Researcher: The target is a DUF6876 domain-containing protein from Chryseobacterium.

Target sequence: MTKRIKRRNSANELYDNYTFPQKLIQYRNGIHITEGIYDIVHNENFSQIIDIICRHKKNFEVEIWKFSRQHENRFTLMASNTLNIPFLKLENIEADFYFDDLILIKKNRLICLPIEENLY

Starting minibinder sequence: GEEEDRRELQARLIAFLEKLARILRAALEDPDADDDDVEDAEDMLVHFLQRALDHPDADPAGLIAVAQAALPLVRRRPRGQRLLRRFIAAARAR

The two are predicted to dock like this:
């Protein structure tokens, strides 16, 4: 019997307490972040990935950004519109991120979690 | 000011860690959870405790308090006891 592979949940499943609108936080390049993103940045040391998203030119009104583990500490960052048409794929990003994936939404110069999308 | 912002950030971090402790408790109380589920929850709590301690602005006292409150949850689990006590020792040395 094979030893069970240790599984880490999606970060979106743990960061699920953000159900009420709060003050937005100015981040960089005219972009604001929500409290959920703020907590992820500090808890996971995630500013590297948020910075990439902030610096990338706008491609769609609503952009879906998915950060996913390839193996160990190597990750893929992929961006698409709401119809899953990709416009960016970066591979082999070294990060010390605990969970297997994280989905972020960028719209209206705001980066937020999916659970926060309709609060703002 | 800056002191109020630091206090708020620490409170948010402590609340997050306390949520991880509740996830550990839930795994221990779930009759369908196996040892791997419990060990995953133990690892998650200790991982984020250690990451919090590694911050330059860390307040070890608050982190130690979370770890100490979690020790009774794992009183019959040597692995969980070892992980939490190792963290407490590291935090006290800070």

Modeller: Every structure and binding outcome here comes from computation rather than experiment.

Researcher: Judge the variant with G to A at binder position 62, in helix 3: does predicted binding drop?

Modeller: No, it holds steady. Neither residue has a stable contact with the target, which may be why the added methyl group matters little. The starting design remains the template, the best design so far and the one each mutation is made on.

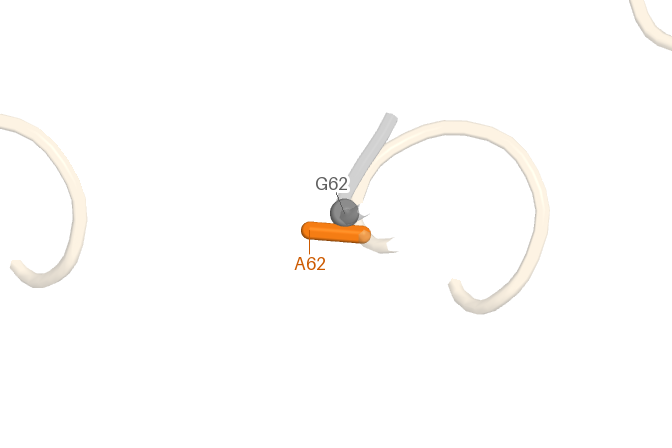
G to A at position 62, with the old residue gray and the new orange; target residues, blue in close-ups, are too distant to appear. Dashes in these pictures mark polar contacts in a single prediction; a bond that most other predictions lack is treated as absent in the text.

Researcher: Does the variant with L to A at position 83, in helix 4, retain less affinity than the template?

Modeller: No, it is predicted to retain about the same. This position also makes no lasting target contact before or after. The template keeps L83.

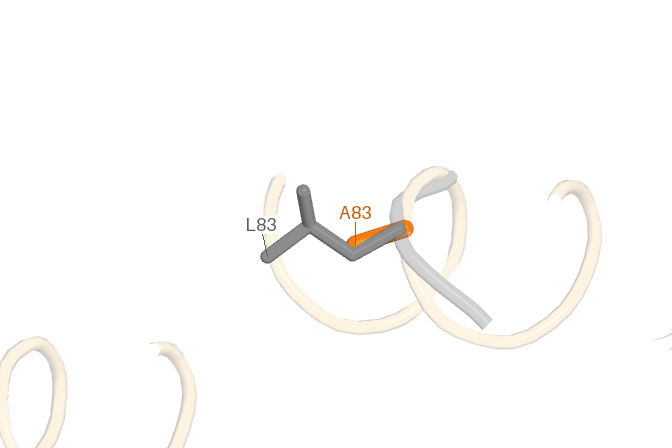
L to A at position 83, with no target residue near enough to draw.

Researcher: What does R to H at position 12, in helix 1, do to affinity?

Modeller: It lowers the predicted affinity. Arginine rests against target E35 and forms salt bridges with E35 and D39. Histidine touches both and hydrogen-bonds to D39, but the bridges are gone. A shorter, mostly neutral side chain probably suits this acidic patch less well, so R12 stays.

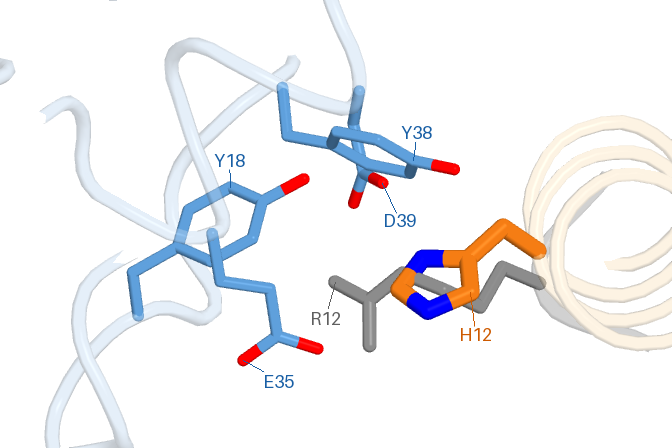
R to H at position 12, with target Y18, E35, Y38 and D39.

Researcher: For binding, is M to I at position 44, in helix 2, an upgrade or a downgrade?

Modeller: Neither; it is modelled as a sideways move. Methionine lies against target Y98 and F99, while isoleucine keeps Y98 and trades F99 for target I5. Either hydrophobic side chain seems to serve, and the template is unchanged.

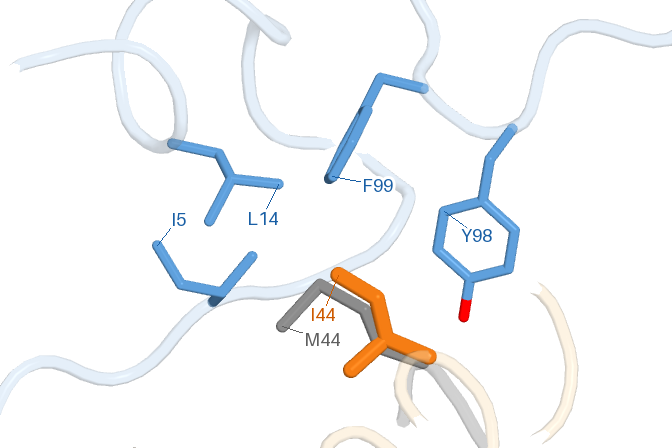
M to I at position 44, with target I5, L14, Y98 and F99.

Researcher: Judge D to E at position 37, in helix 2: does binding drop?

Modeller: No, predicted binding holds. The longer glutamate loses aspartate's salt bridge to target R4, but binder D40 picks one up. Neighbouring acids appear able to cover for each other. The mutation is not carried forward.

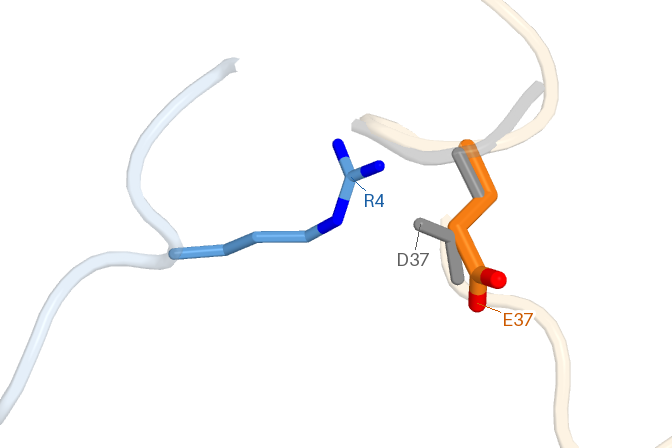
D to E at position 37, with target R4.

Researcher: Does the variant with F to H at position 48, in helix 2, retain less affinity than the template?

Modeller: No, it is predicted to hold more. Phenylalanine sits against target E44, Y98 and F99. Histidine preserves the aromatic contacts and hydrogen-bonds to E44, so a compact polar ring plausibly fits a site that is part aromatic, part acidic. The gain comes even though binder F16 loses touch with target L14 and N43, and binder L20 with target L14. This variant becomes the template.

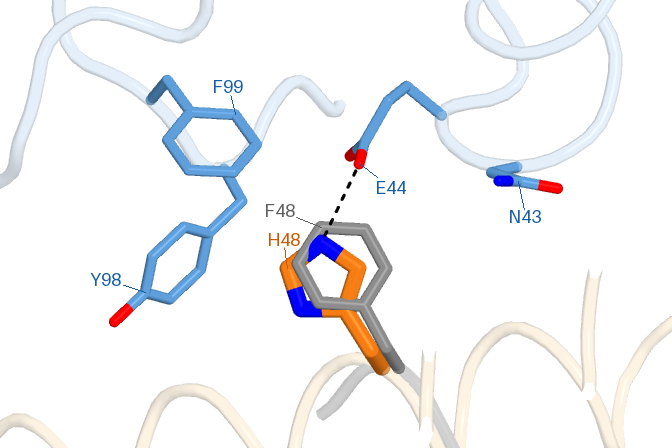
F to H at position 48, with target N43, E44, Y98 and F99.

Researcher: What does F to N at position 16, in helix 1, do to affinity?

Modeller: It lowers the computed affinity. The phenyl ring leans on target Y15, whereas asparagine meets target N43 instead. Binder L20 regains target L14, but that apparently cannot make up for losing a large nonpolar surface. F16 stays.

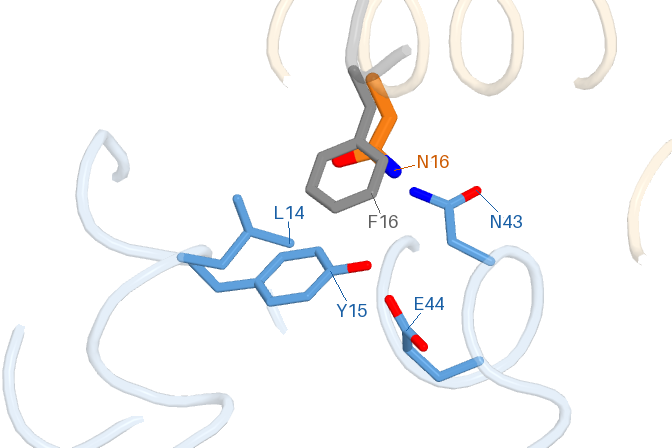
F to N at position 16, with target L14, Y15, N43 and E44.

Researcher: Is K to R at position 19, in helix 1, an upgrade or a downgrade?

Modeller: Neither, by prediction. Both positive side chains hydrogen-bond to the backbone of target L14 and form a salt bridge with target D16. Arginine also nestles against L14, as binder F16 and L20 now do, without a clear benefit. The template keeps K19.

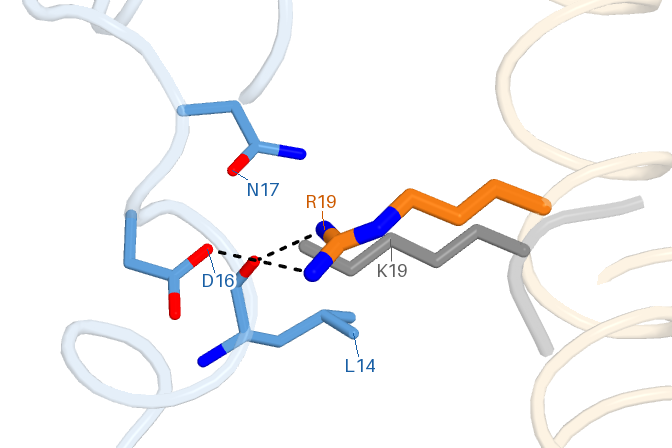
K to R at position 19, with target L14, D16 and N17.

Researcher: Judge H to R at position 48: does binding drop?

Modeller: Yes, predicted binding drops sharply. Histidine hydrogen-bonds to target E44 and touches target Y98 and F99. With arginine, the binder cannot be placed reliably, so there are no new contacts to explain the loss. A positive charge near E44 does not seem to be enough, and H48 stays.

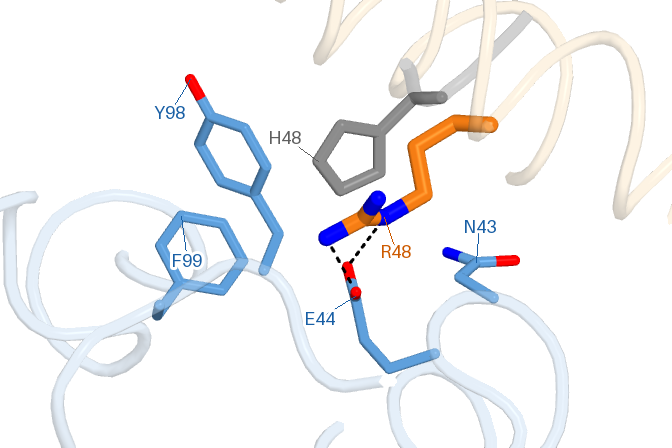
H to R at position 48, with target N43, E44, Y98 and F99.

Researcher: Does the variant with R to K at position 79, in helix 4, retain less affinity?

Modeller: No, its expected affinity is about the same. The charge is preserved, and neither side chain engages the target consistently. The template is unchanged.

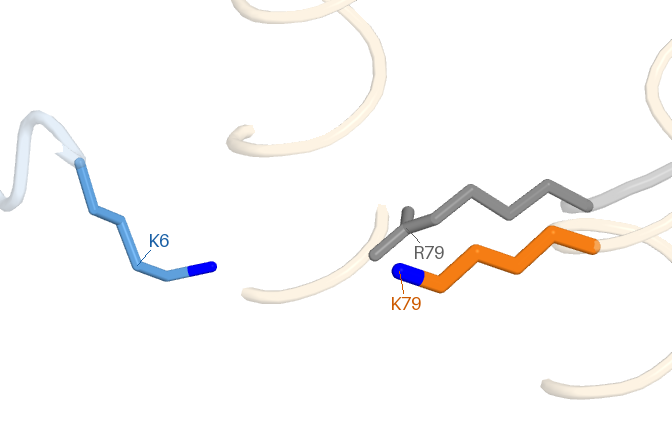
R to K at position 79, with target K6.

Researcher: What does K to P at position 19 do to affinity?

Modeller: It lowers the predicted affinity a great deal. Lysine's hydrogen bond to the target L14 backbone and its salt bridge with target D16 vanish, and proline makes no stable contact in return. Proline also lacks the backbone NH that a helix relies on, so distortion of helix 1 may add to the cost. K19 stays.

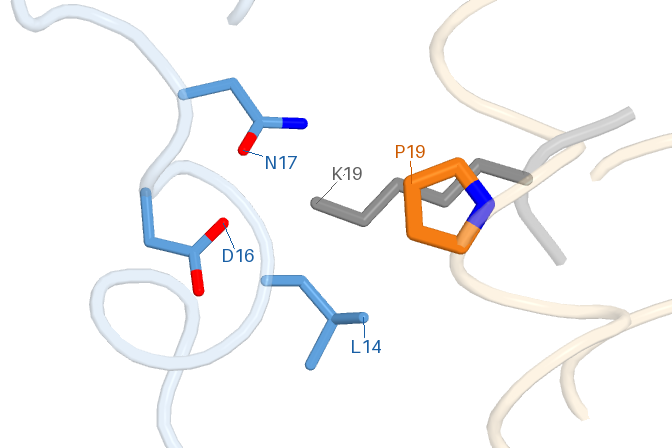
K to P at position 19, with target L14, D16 and N17.

Researcher: Is R to Y at position 12 an upgrade or a downgrade?

Modeller: A large downgrade in modelled binding. Tyrosine gives up the salt bridges to target E35 and D39 and finds no lasting partner. Histidine at least keeps some contact there, which may explain its smaller loss. Both results suggest that this patch prefers a long, positive side chain, and R12 remains.

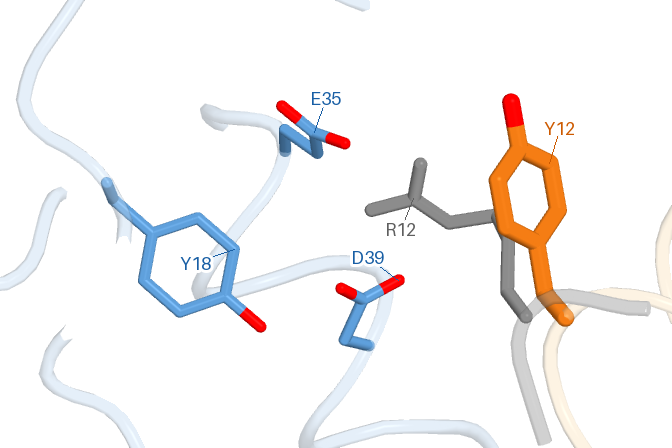
R to Y at position 12, with target Y18, E35 and D39.

Researcher: Judge R to D at position 76, in a binder loop: does binding drop?

Modeller: No, predicted binding climbs. Neither residue has a persistent target contact. Binder F16 regains target L14, but the contacts do not explain how reversing a charge in this loop helps. The variant becomes the template, carrying both H48 and D76.

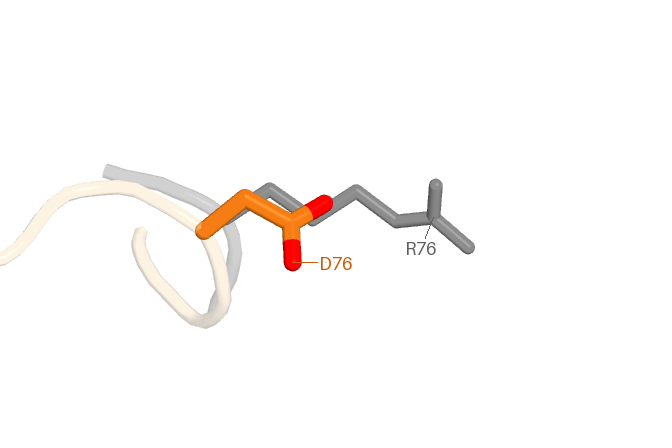
R to D at position 76, with no target residue near enough to draw.

Researcher: Does the variant with H to M at position 47, in helix 2, retain less affinity than this template?

Modeller: Yes, it is predicted to retain less. Both side chains touch target Y98, and elsewhere binder R12 stops packing against target E35. A flat ring may suit the tyrosine better than a flexible chain does, though the contacts leave the cause unsettled. H47 stays.

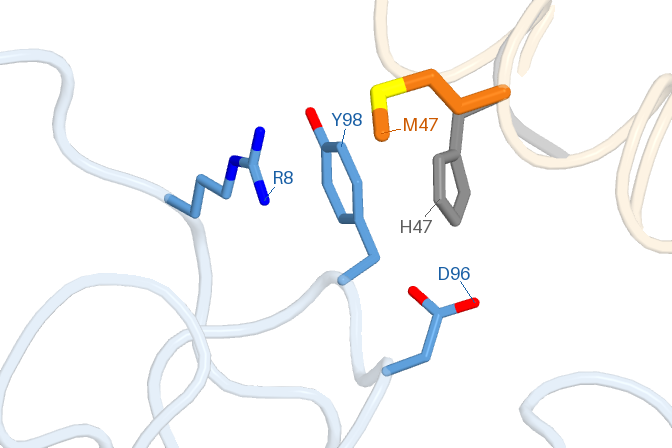
H to M at position 47, with target R8, D96 and Y98.

Researcher: What does R to Y at position 51, in helix 2, do to affinity?

Modeller: It lowers the computed affinity. Arginine lies along target E44, forms a salt bridge with target D96 and hydrogen-bonds to that residue's backbone. Tyrosine instead settles against target N43, E44 and N45, hydrogen-bonding to N45. Elsewhere, binder D43 loses its salt bridge with target K6, and binder R12 its packing against target D39. Accommodating the ring may shift the wider interface. R51 stays.

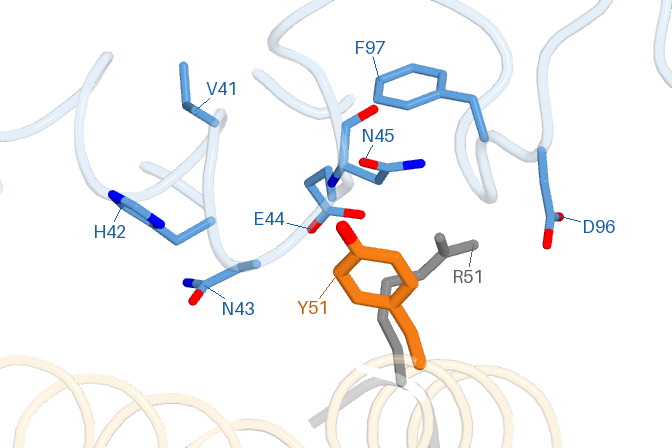
R to Y at position 51, with target residues including N43, E44, N45 and D96.

Researcher: Is H to W at position 48 an upgrade or a downgrade?

Modeller: A steep downgrade in predicted binding. Tryptophan touches target N43 and E44 but loses the hydrogen bond to E44 and the contacts with target Y98 and F99. Since phenylalanine and histidine both reach those aromatic residues, the larger double ring probably does not fit. The template keeps H48.

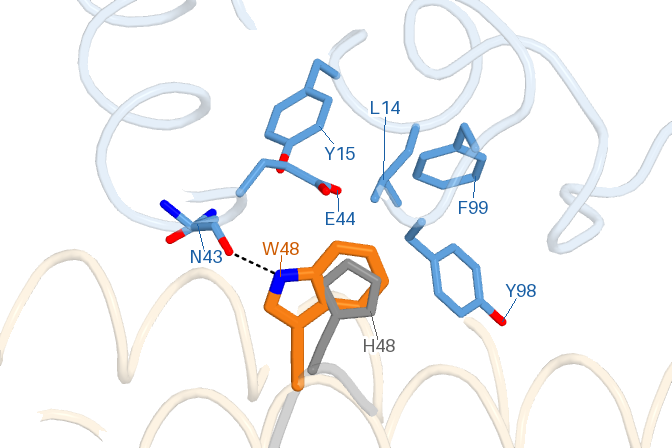
H to W at position 48, with target residues including N43, E44, Y98 and F99.

Researcher: Judge R to A at position 51: does binding drop?

Modeller: No, it is predicted to hold steady. Alanine gives up the contacts with target E44 and D96 and only grazes target N43. Arginine's interactions therefore look dispensable, and tyrosine's penalty more likely comes from the ring it adds than from the salt bridge it removes. The template is unchanged.

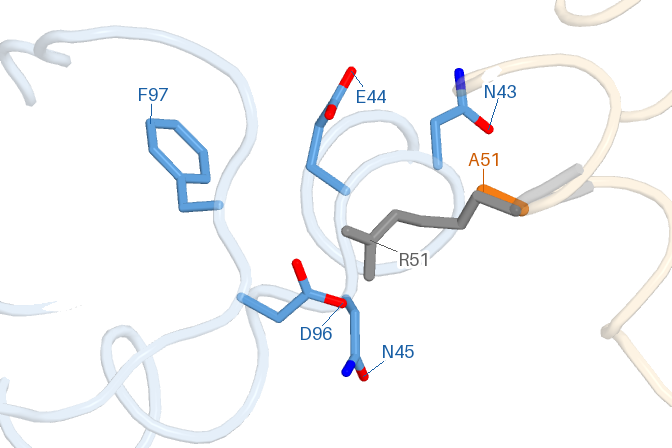
R to A at position 51, with target N43, E44, N45, D96 and F97.

Researcher: Which design is best overall?

Modeller: The one with F to H at position 48 and R to D at position 76. It is predicted to bind better than the starting design, and its interface is modelled with confidence.

Final sequence: GEEEDRRELQARLIAFLEKLARILRAALEDPDADDDDVEDAEDMLVHHLQRALDHPDADPAGLIAVAQAALPLVRDRPRGQRLLRRFIAAARAR

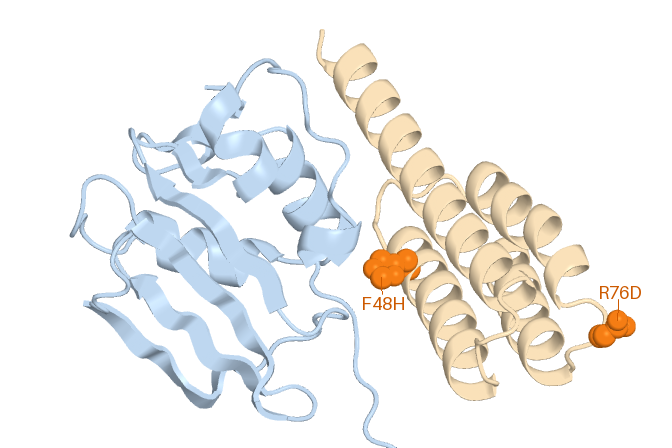
The final complex, with the target pale blue, the binder pale orange and the mutated side chains H48 and D76 as orange spheres.

Researcher: What does this target want from a binder?

Modeller: On binder helix 1, the predictions favor arginine at 12 for target E35 and D39, a large nonpolar ring at 16 for target L14 and Y15, and lysine or arginine at 19 for target D16 and the L14 backbone.

On helix 2, they favor histidine at 48, which hydrogen-bonds to target E44 while touching target Y98 and F99. Histidine at 47 and either methionine or isoleucine at 44 also cover Y98. Binder acids at 36, 40 and 43 pair with target R4 and K6, though no mutation tests them directly. Away from the interface, aspartate is preferred to arginine at 76, for unclear reasons.

The predictions argue most strongly against tyrosine at 12, proline at 19, and arginine or tryptophan at 48. They also disfavor histidine at 12, asparagine at 16, methionine at 47 and tyrosine at 51. Alanine is tolerated at 51, so a salt bridge in a model is not necessarily one the design depends on.